Researcher: The target is an NlpC/P60 domain-containing protein from Campylobacterota.

Target sequence: MKKYLTLSLTLFPLLLWGEACEIKIDRVTHDSGHFSIDLNYDEKCEILIDHESGKIVLVSKASESNTTRSEEIKPVQTENTKIEKMISLAKSKLGDSYAPAKAGPDHFDCSGFVYYLHKESGISIPRSSLAQSKSGEKLTREEIRRGDILFFDTHNRGHVNHSGIYLGEGKFIHSSSGKAYGVTISDLDKGFYKEKFLWGIRKIL

Starting minibinder sequence: PETLLEEYRRNLAEFMRNGRILAEALRRQRNGLPPIKTPENPFADLPPEDLRAYALQKRDDFASTQEGMALRFREQARQ

Predicted structure:
């Protein structure tokens, strides 16, 4: 069966799948005083417009390079930037090995991964999953957003024993002691982890 | 390259070493002894309830590793 060999590349492509929108410059041409820029971008790229503040992030698949509005474009700065930096760090660890009692930089247990990511963001949280789960206001599944810490009871012990970081769109990133034996992305809204989910907390924003 | 059996032996050794460190940390707390701080023992100064919960978490993690390795061995045997 060669299905696994094809899927074995999924850990490597995971940095390319379901991650933040990426835009690549394919070509820059100049003709008669005009610049044309060909962009290659994920179909899921969207233009973010804050109609209340007038801030626009313009991202397009166009042959024209028009950035005249970039001066007025201000990303949502403090909270979203910190969340995205943490998630980028988390994704850079995909495939890094699980190891008991480790909290990075290249080996992690489940709570050690969450601890490491927050420490690198300048935020102190407890070391164990159980203590982490008590260190903030409990959030229901509907209140969970990108960057929140998720808690699970993966062995039906009646208490928290696993944690990870929500990525949005029903996905989360964690260091698993199971088959992946390392940092991996799993489904929150289907299967095993849906049934084991308890609550989340928010430490950034 | 590391075989699946070699990986399993290494993972088992890591869990056994961690278990001995946790057992000693729990014993020291139970007997009122100061924690021993090492890079390998970053949990030595956890509150007693948290240290016990962390130790239980590691037992559950080991069970998951055993289950995962069993699936991988069966998968290899079918290939």
């Amino acid at each position: 069966m060669k299905k696994y060999l094809t899927l074995s590349l999924t850990l490597f492509p995971l940095l390319l799948w379901g991650e933040a929108c990426e835009i690549k410059i394919d070509r820059v041409t100049h003709d008669s005083g005009h610049f044309s820029i060909d962009l290659n971008y994920d179909e899921k790229c969207e233009i973010l417009i804050d109609h209340e503040s007038g801030k626009i992030v313009l991202v397009s698949k166009a042959s024209e390079s028009n950035t005249t509005r970039s001066e007025e474009i201000k990303p949502v700065q403090t909270e979203n930037t910190k969340i995205e930096k943490m998630i980028s760090l988390a994704k850079s660890k995909l495939g890094d090995s699980y190891a008991p009692a480790k909290a990075g930089p290249d080996h992690f247990d489940c709570s050690g991964f969450v601890y490491y990511l927050h420490k690198e963001s300048g935020i102190s949280i407890p070391r164990s999953s159980l203590a982490q789960s008590k260190s903030g206001e409990k959030l229901t599944r509907e209140e969970i957003r990108r960057g929140d810490i998720l808690f699970f009871d993966t062995h039906n012990r009646g208490h928290v024993n696993h944690s990870g970081i929500y990525l949005g769109e029903g996905k989360f990133i964690h260091s698993s002691s199971g088959k992946a034996y390392g940092v991996t992305i799993s489904d929150l809204d289907k299967g095993f982890y849906k049934e084991k989910f308890l609550w989340g907390i928010r430490k950034i924003l | 390259p590391e075989t699946l059996l070699e990986e399993y032996r290494r993972n088992l050794a890591e869990f056994m070493r961690n278990g001995r460190i946790l057992a000693e940390a729990l014993r020291r707390q139970r007997n009122g002894l100061p924690p021993i701080k090492t890079p390998e023992n970053p949990f030595a100064d956890l509150p007693p309830e948290d240290l016990r919960a962390y130790a239980l978490q590691k037992r559950d993690d080991f069970a998951s590793t055993q289950e995962g390795m069993a699936l991988r061995f069966r998968e290899q045997a079918r290939q």

Modeller: All the structures and binding outcomes here are computed predictions, and none is an experimental measurement.

Researcher: What does Asn11Arg do in the binder's first helix?

Modeller: It ranks better than the start and becomes the working design. Arginine rests against target Tyr181, as asparagine does, and its longer side chain may cover the ring more fully. The binder also shifts, so that its Asp50 gains a hydrogen bond to target Ser128 while its Ser64 loses one to target His155. The benefit may therefore be partly indirect.

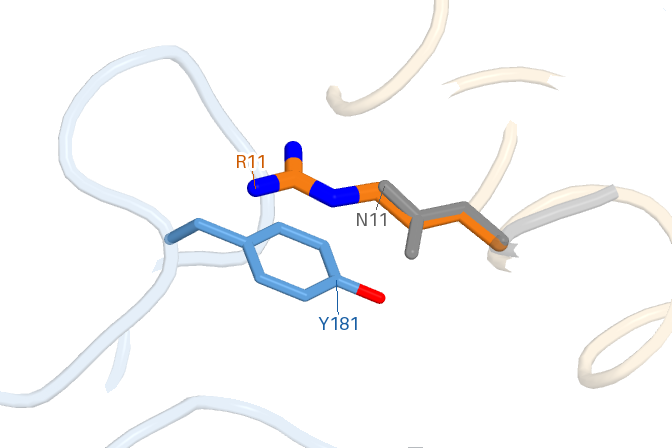
Asn11Arg beside target Tyr181, with the old side chain in gray, the new one in orange and target residues in blue. These views use one predicted model apiece and draw its polar contacts as dashes; the discussion ignores those that don't recur across predictions.

Researcher: And Leu71Glu, in the second helix?

Modeller: The ranking hardly moves, so leucine stays. Leucine only grazes target Lys179, whereas glutamate lies against it and forms a salt bridge. That attraction may merely repay the cost of taking both charges partly out of water.

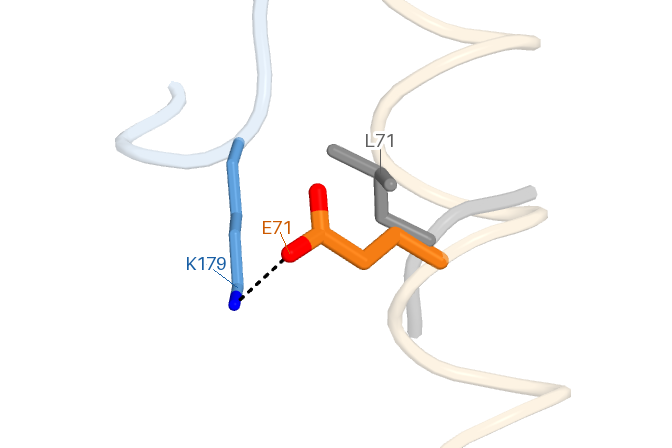
Leu71Glu with target Lys179.

Researcher: How does Glu67Thr fare, one turn earlier?

Modeller: It scores about level with the working design and is not kept. Glutamate's hydrogen bond to target His155 disappears, and threonine finds no lasting partner. Binder Ala63 also leaves that histidine, which suggests both contacts are dispensable.

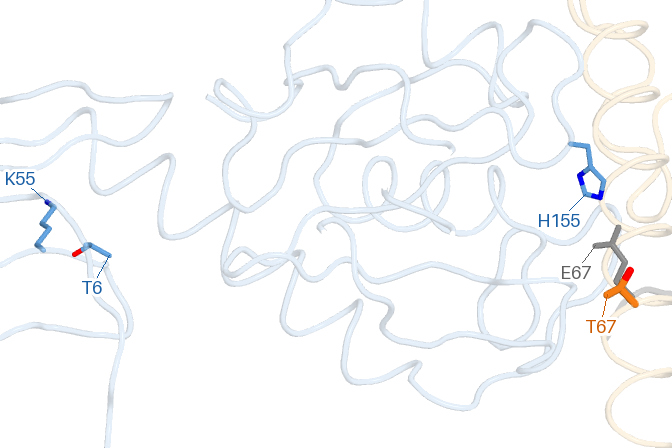
Glu67Thr, with His155 among the target residues drawn.

Researcher: What about Lys58Phe in the same helix?

Modeller: Predicted binding is far weaker, and lysine stays. It lies against target Pro100 and forms a salt bridge with target Asp109. Phenylalanine cannot pair with that charge, which could explain the drop in this particular sequence, but the variant has no reliable placement on the target to inspect.

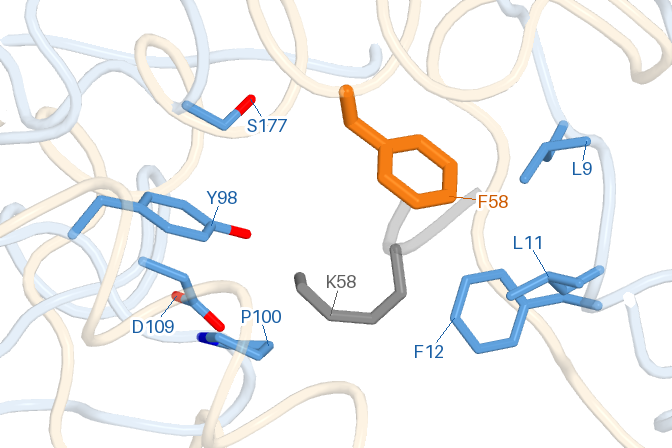
Lys58Phe overlaid on the earlier pose, with target residues including Tyr98, Pro100 and Asp109.

Researcher: Suppose the second helix takes Leu56Asn and Asp61Ile together.

Modeller: That design ranks far lower, and neither substitution is kept. Binder Leu56 has no persistent contact, but Asp61 hydrogen-bonds to target Tyr98 and, through its backbone, to target Ser177. Isoleucine cannot make the side-chain bond, so it is the likelier cause. Still, the two changes are not separated, and the new binding arrangement is uncertain.

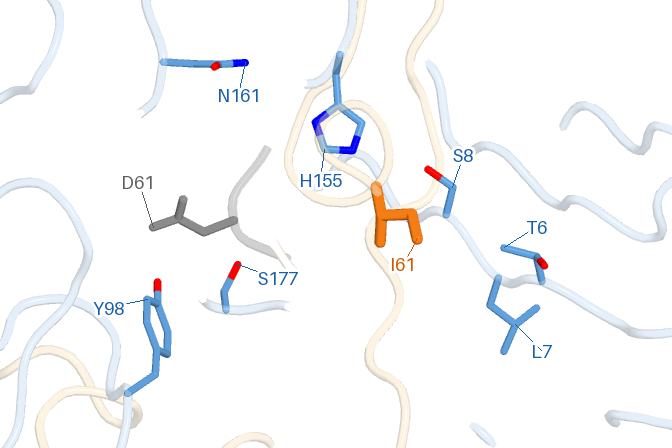
Asp61Ile overlaid on the earlier pose, with target residues including Tyr98 and Ser177.

Researcher: What happens with Glu49Tyr, near the start of that helix?

Modeller: It is computed to be strongly unfavorable and is dropped. Glutamate has no steady partner on the target, yet with tyrosine the binder cannot be placed with confidence. The contacts do not explain this.

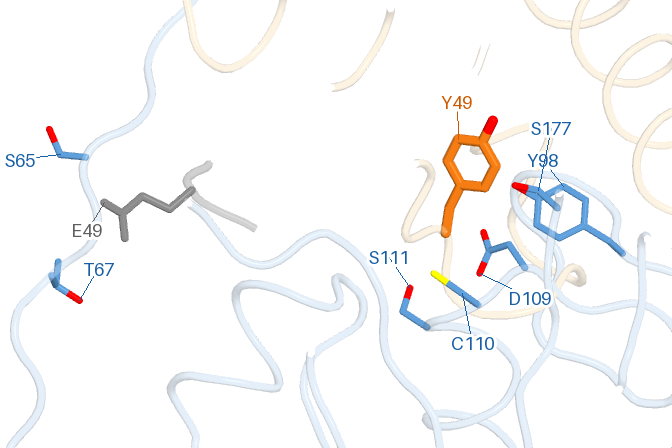
Glu49Tyr overlaid on the earlier pose, with target Tyr98, Asp109 and Cys110 among those drawn.

Researcher: And Phe15Tyr in the first helix, with Arg52Lys in the second?

Modeller: The pair scores far below the working design and is set aside. Binder Phe15 sits against target Tyr98 and Pro100, while binder Arg52 makes no stable contact. An added hydroxyl might be poorly accommodated between those rings, but with two changes and no trustworthy pose, neither can be singled out.

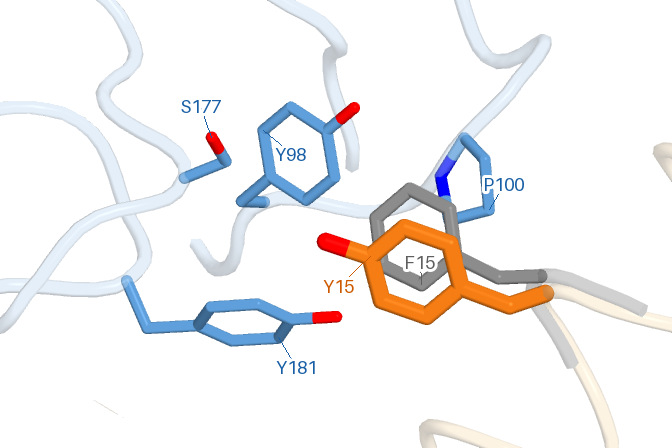
Phe15Tyr overlaid on the earlier pose, with target Tyr98, Pro100, Ser177 and Tyr181.

Researcher: What does Gly68Gln do in the second helix?

Modeller: It ranks far worse, so glycine remains. Glycine just brushes target Gly178 and Lys179, and glutamine presses against both. The binder shifts, losing the hydrogen bonds from its Asp50 to target Ser128 and from its Tyr54 to the backbone of target Ala101. The added bulk seems to lever the helix out of position.

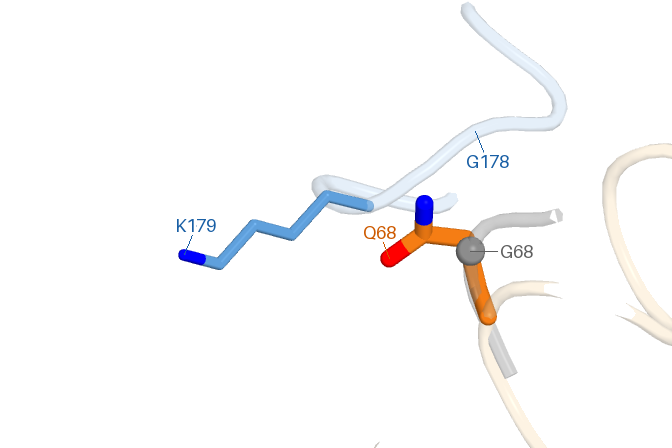
Gly68Gln with target Gly178 and Lys179.

Researcher: How about Arg74Phe, toward the end of that helix?

Modeller: Predicted binding is much weaker, and arginine is retained. It has no lasting contact with the target, and the variant's pose is unreliable, so the interface offers no explanation. An effect on the binder's own fold is one possibility.

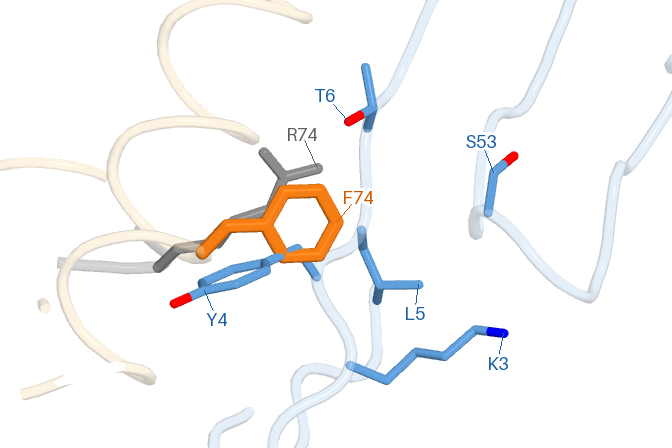
Arg74Phe overlaid on the earlier pose, with target residues including Lys3, Tyr4 and Leu5.

Researcher: What comes of Thr65Phe, also in the second helix?

Modeller: It ranks higher and joins Arg11 in the working design. Threonine's side-chain hydrogen bond to the backbone of target Ser177 is lost, but the bond between the two backbones survives. Both residues touch target Tyr181, and phenylalanine plausibly offers that ring a broader nonpolar surface. As the pose adjusts, binder Lys58 leaves target Pro100.

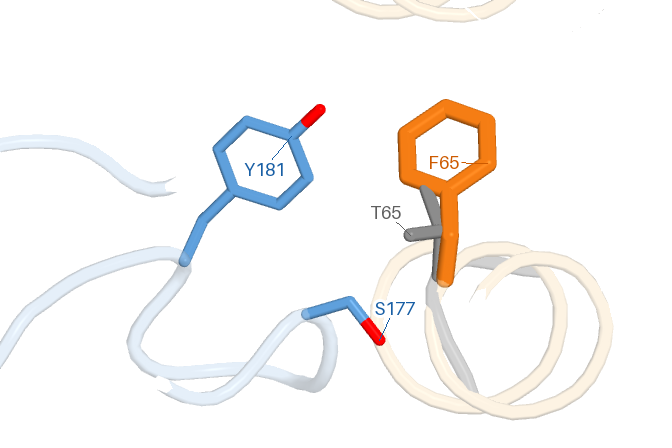
Thr65Phe with target Ser177 and Tyr181.

Researcher: What if Asn18Ile, in the first helix, is now combined with Lys58Phe?

Modeller: The combination is computed to be favorable, and both are carried forward. Isoleucine keeps asparagine's contact with target Pro100 and extends to target Ala101. Phenylalanine gives up lysine's salt bridge to target Asp109 and hydrogen bond to target Tyr98, settling against that same proline. Elsewhere, binder Asp50, Leu56 and Asp61 gain packing against target Arg127, His159 and Ser177, respectively.

A nonpolar cluster around the proline may outweigh the lost polar bonds. Since Lys58Phe alone ranks far worse in the earlier sequence, its effect appears to depend on Ile18, Phe65 or both, and neither new substitution can take sole credit.

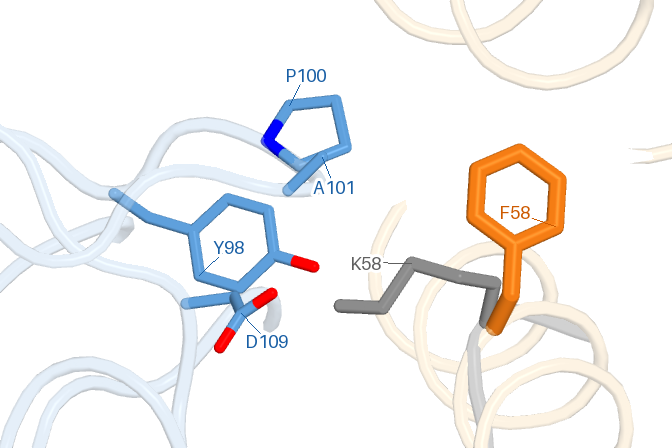
Lys58Phe with target Tyr98, Pro100, Ala101 and Asp109.

Researcher: How does Ser64Gln in the second helix compare?

Modeller: It ranks about the same, and serine stays. Serine touches target Ser177, while glutamine hydrogen-bonds to it and reaches target Gly178. Binder Tyr54 gains packing against target Ala101, but binder Asp61 loses its packing against target Ser177, so the changes may cancel.

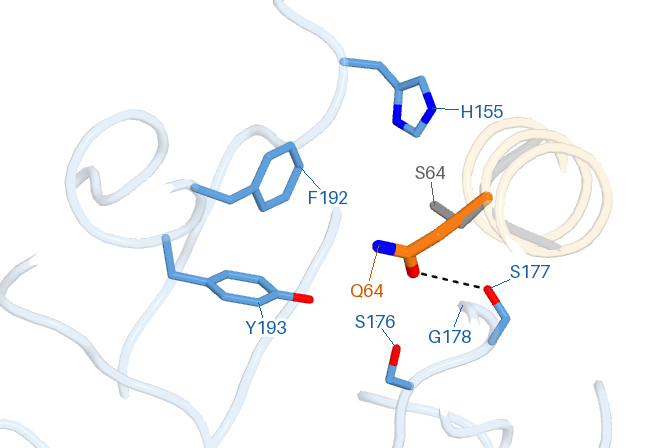
Overlay of Ser64Gln, with target residues including His155, Ser177 and Gly178.

Researcher: And next door, Ala63Ser?

Modeller: Predicted binding is essentially unchanged, so alanine is kept. Either small side chain rests against target His155, and the added hydroxyl finds no hydrogen bond to the target.

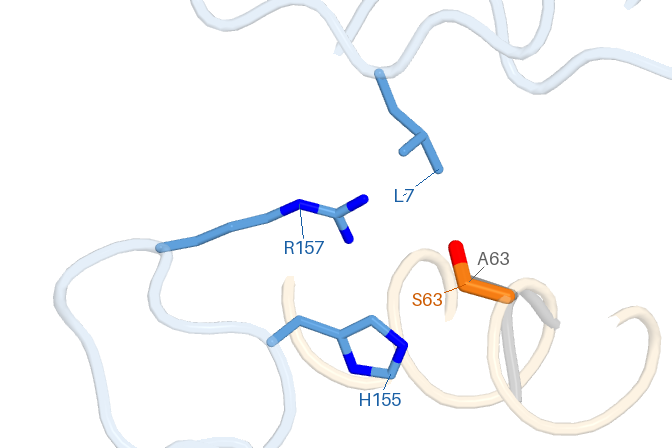
Overlay of Ala63Ser, with target residues including His155 and Arg157.

Researcher: Back in the first helix, what does Phe15Trp do?

Modeller: It scores on a par with the working design, which keeps phenylalanine. Tryptophan preserves the packing against target Tyr98 and Pro100, reaches target Ser177, and trades packing against target Tyr181 for a hydrogen bond. Binder Asp61 meanwhile loses its packing against target Ser177. There seems to be room for a larger ring, but no net reward.

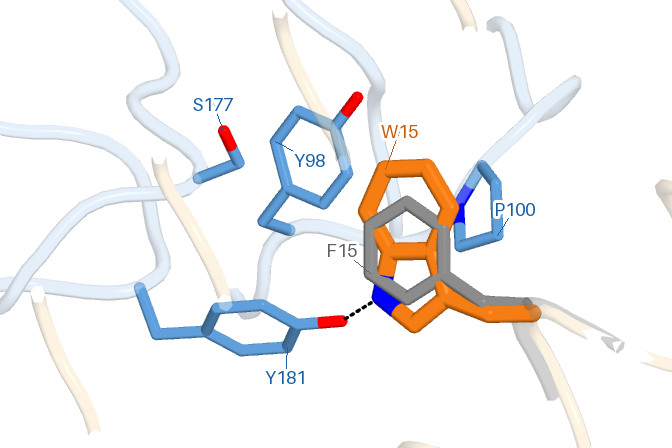
Phe15Trp with target Tyr98, Pro100, Ser177 and Tyr181.

Researcher: What about reversing the neighboring charge with Glu14Arg?

Modeller: The design ranks much as before, and glutamate remains. Both side chains lie against target Pro100, with arginine also touching target Ala99. Those partners are nonpolar, so the carbon stem probably matters more than the charge at its tip.

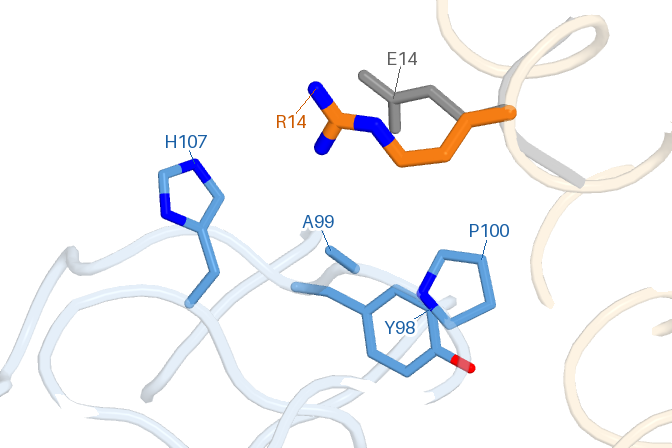
Overlay of Glu14Arg, with target Tyr98, Ala99, Pro100 and His107.

Researcher: How do Arg11Gly and Phe65Tyr fare together, one in each helix?

Modeller: They are computed to be roughly neutral and are not adopted. Glycine loses most of arginine's contact with target Tyr181. Tyrosine, like phenylalanine, packs against that ring and keeps the backbone bond to target Ser177. Arginine may matter less once position 65 is aromatic, or the two effects may offset each other.

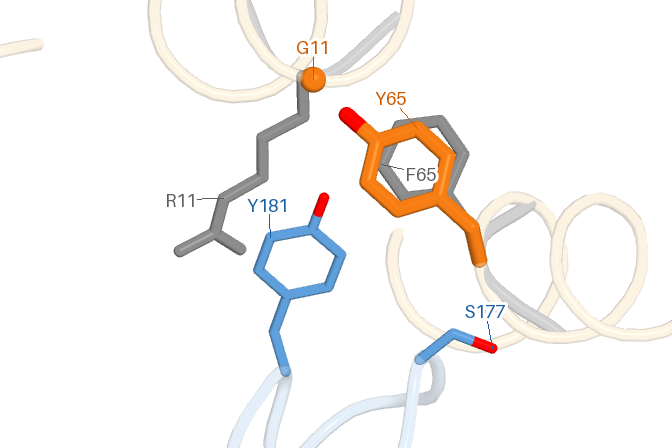
Arg11Gly and Phe65Tyr with target Ser177 and Tyr181.

Researcher: And Asp60Thr in the second helix?

Modeller: Its rank is about equal, so aspartate stays. Threonine still touches target His155 and Asn161, but loses the hydrogen bond to the latter and the salt bridge to target Arg157. Those bonds appear to add little overall, although binder Tyr54 gains packing against target Ala101, which could compensate.

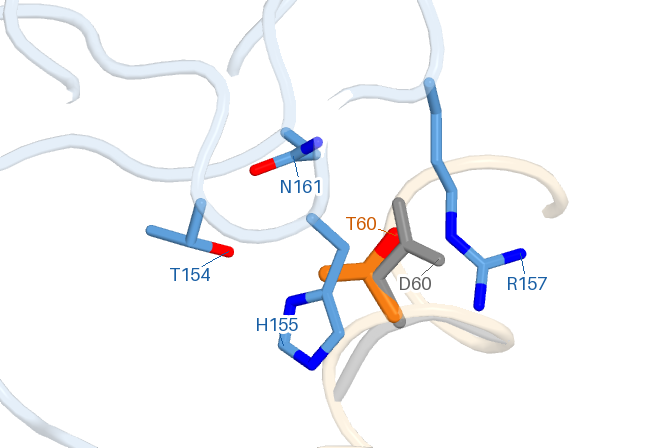
Overlay of Asp60Thr, with target Thr154, His155, Arg157 and Asn161.

Researcher: Which design is the best overall?

Modeller: The working design with Asn11Arg, Asn18Ile, Lys58Phe and Thr65Phe. It ranks far better than the start, and its interface is predicted with confidence.

Final sequence: PETLLEEYRRRLAEFMRIGRILAEALRRQRNGLPPIKTPENPFADLPPEDLRAYALQFRDDFASFQEGMALRFREQARQ

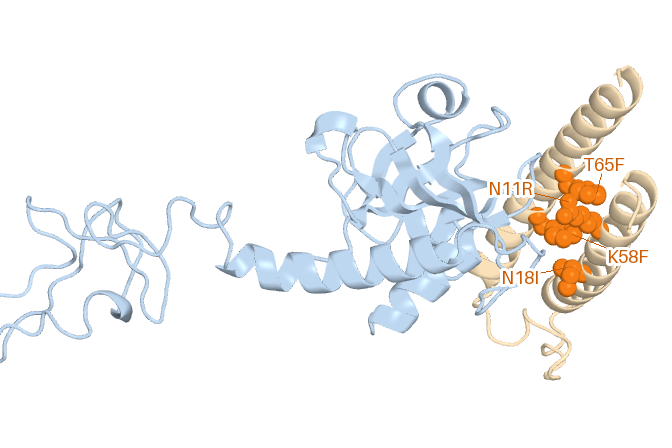
The whole final complex, with the target in pale blue, the binder in pale orange and side chains that differ from the start as orange spheres.

Researcher: So what does this target want from a binder?

Modeller: The predictions favor nonpolar cover for target Tyr98, Pro100, Ala101 and Tyr181. On the binder, that means phenylalanine or tryptophan at 15, an aromatic ring at 65, and Ile18 together with Phe58. Arginine at 11 is favored over asparagine, though it may be dispensable once 65 is aromatic.

The best-ranked design also keeps a polar network along its second helix. Binder Asp50 hydrogen-bonds to target Ser128, binder Tyr54 to target Ala101 and Asp109, binder Gln57 to target Ser111 and Ser129, and binder Asp61 to target Tyr98 and Ser177. None of these is varied alone, so their importance is inferred. Binder positions 14, 60, 63, 64, 67 and 71 tolerate the substitutions tried, and an extra salt bridge or hydrogen bond need not strengthen predicted binding.

The predictions argue against bulk at binder position 68, against Phe58 without its nonpolar companions, and against the pairs Leu56Asn with Asp61Ile and Phe15Tyr with Arg52Lys. They also favor keeping the binder's charged Glu49 and Arg74 over the aromatic replacements tried, even though neither steadily touches the target.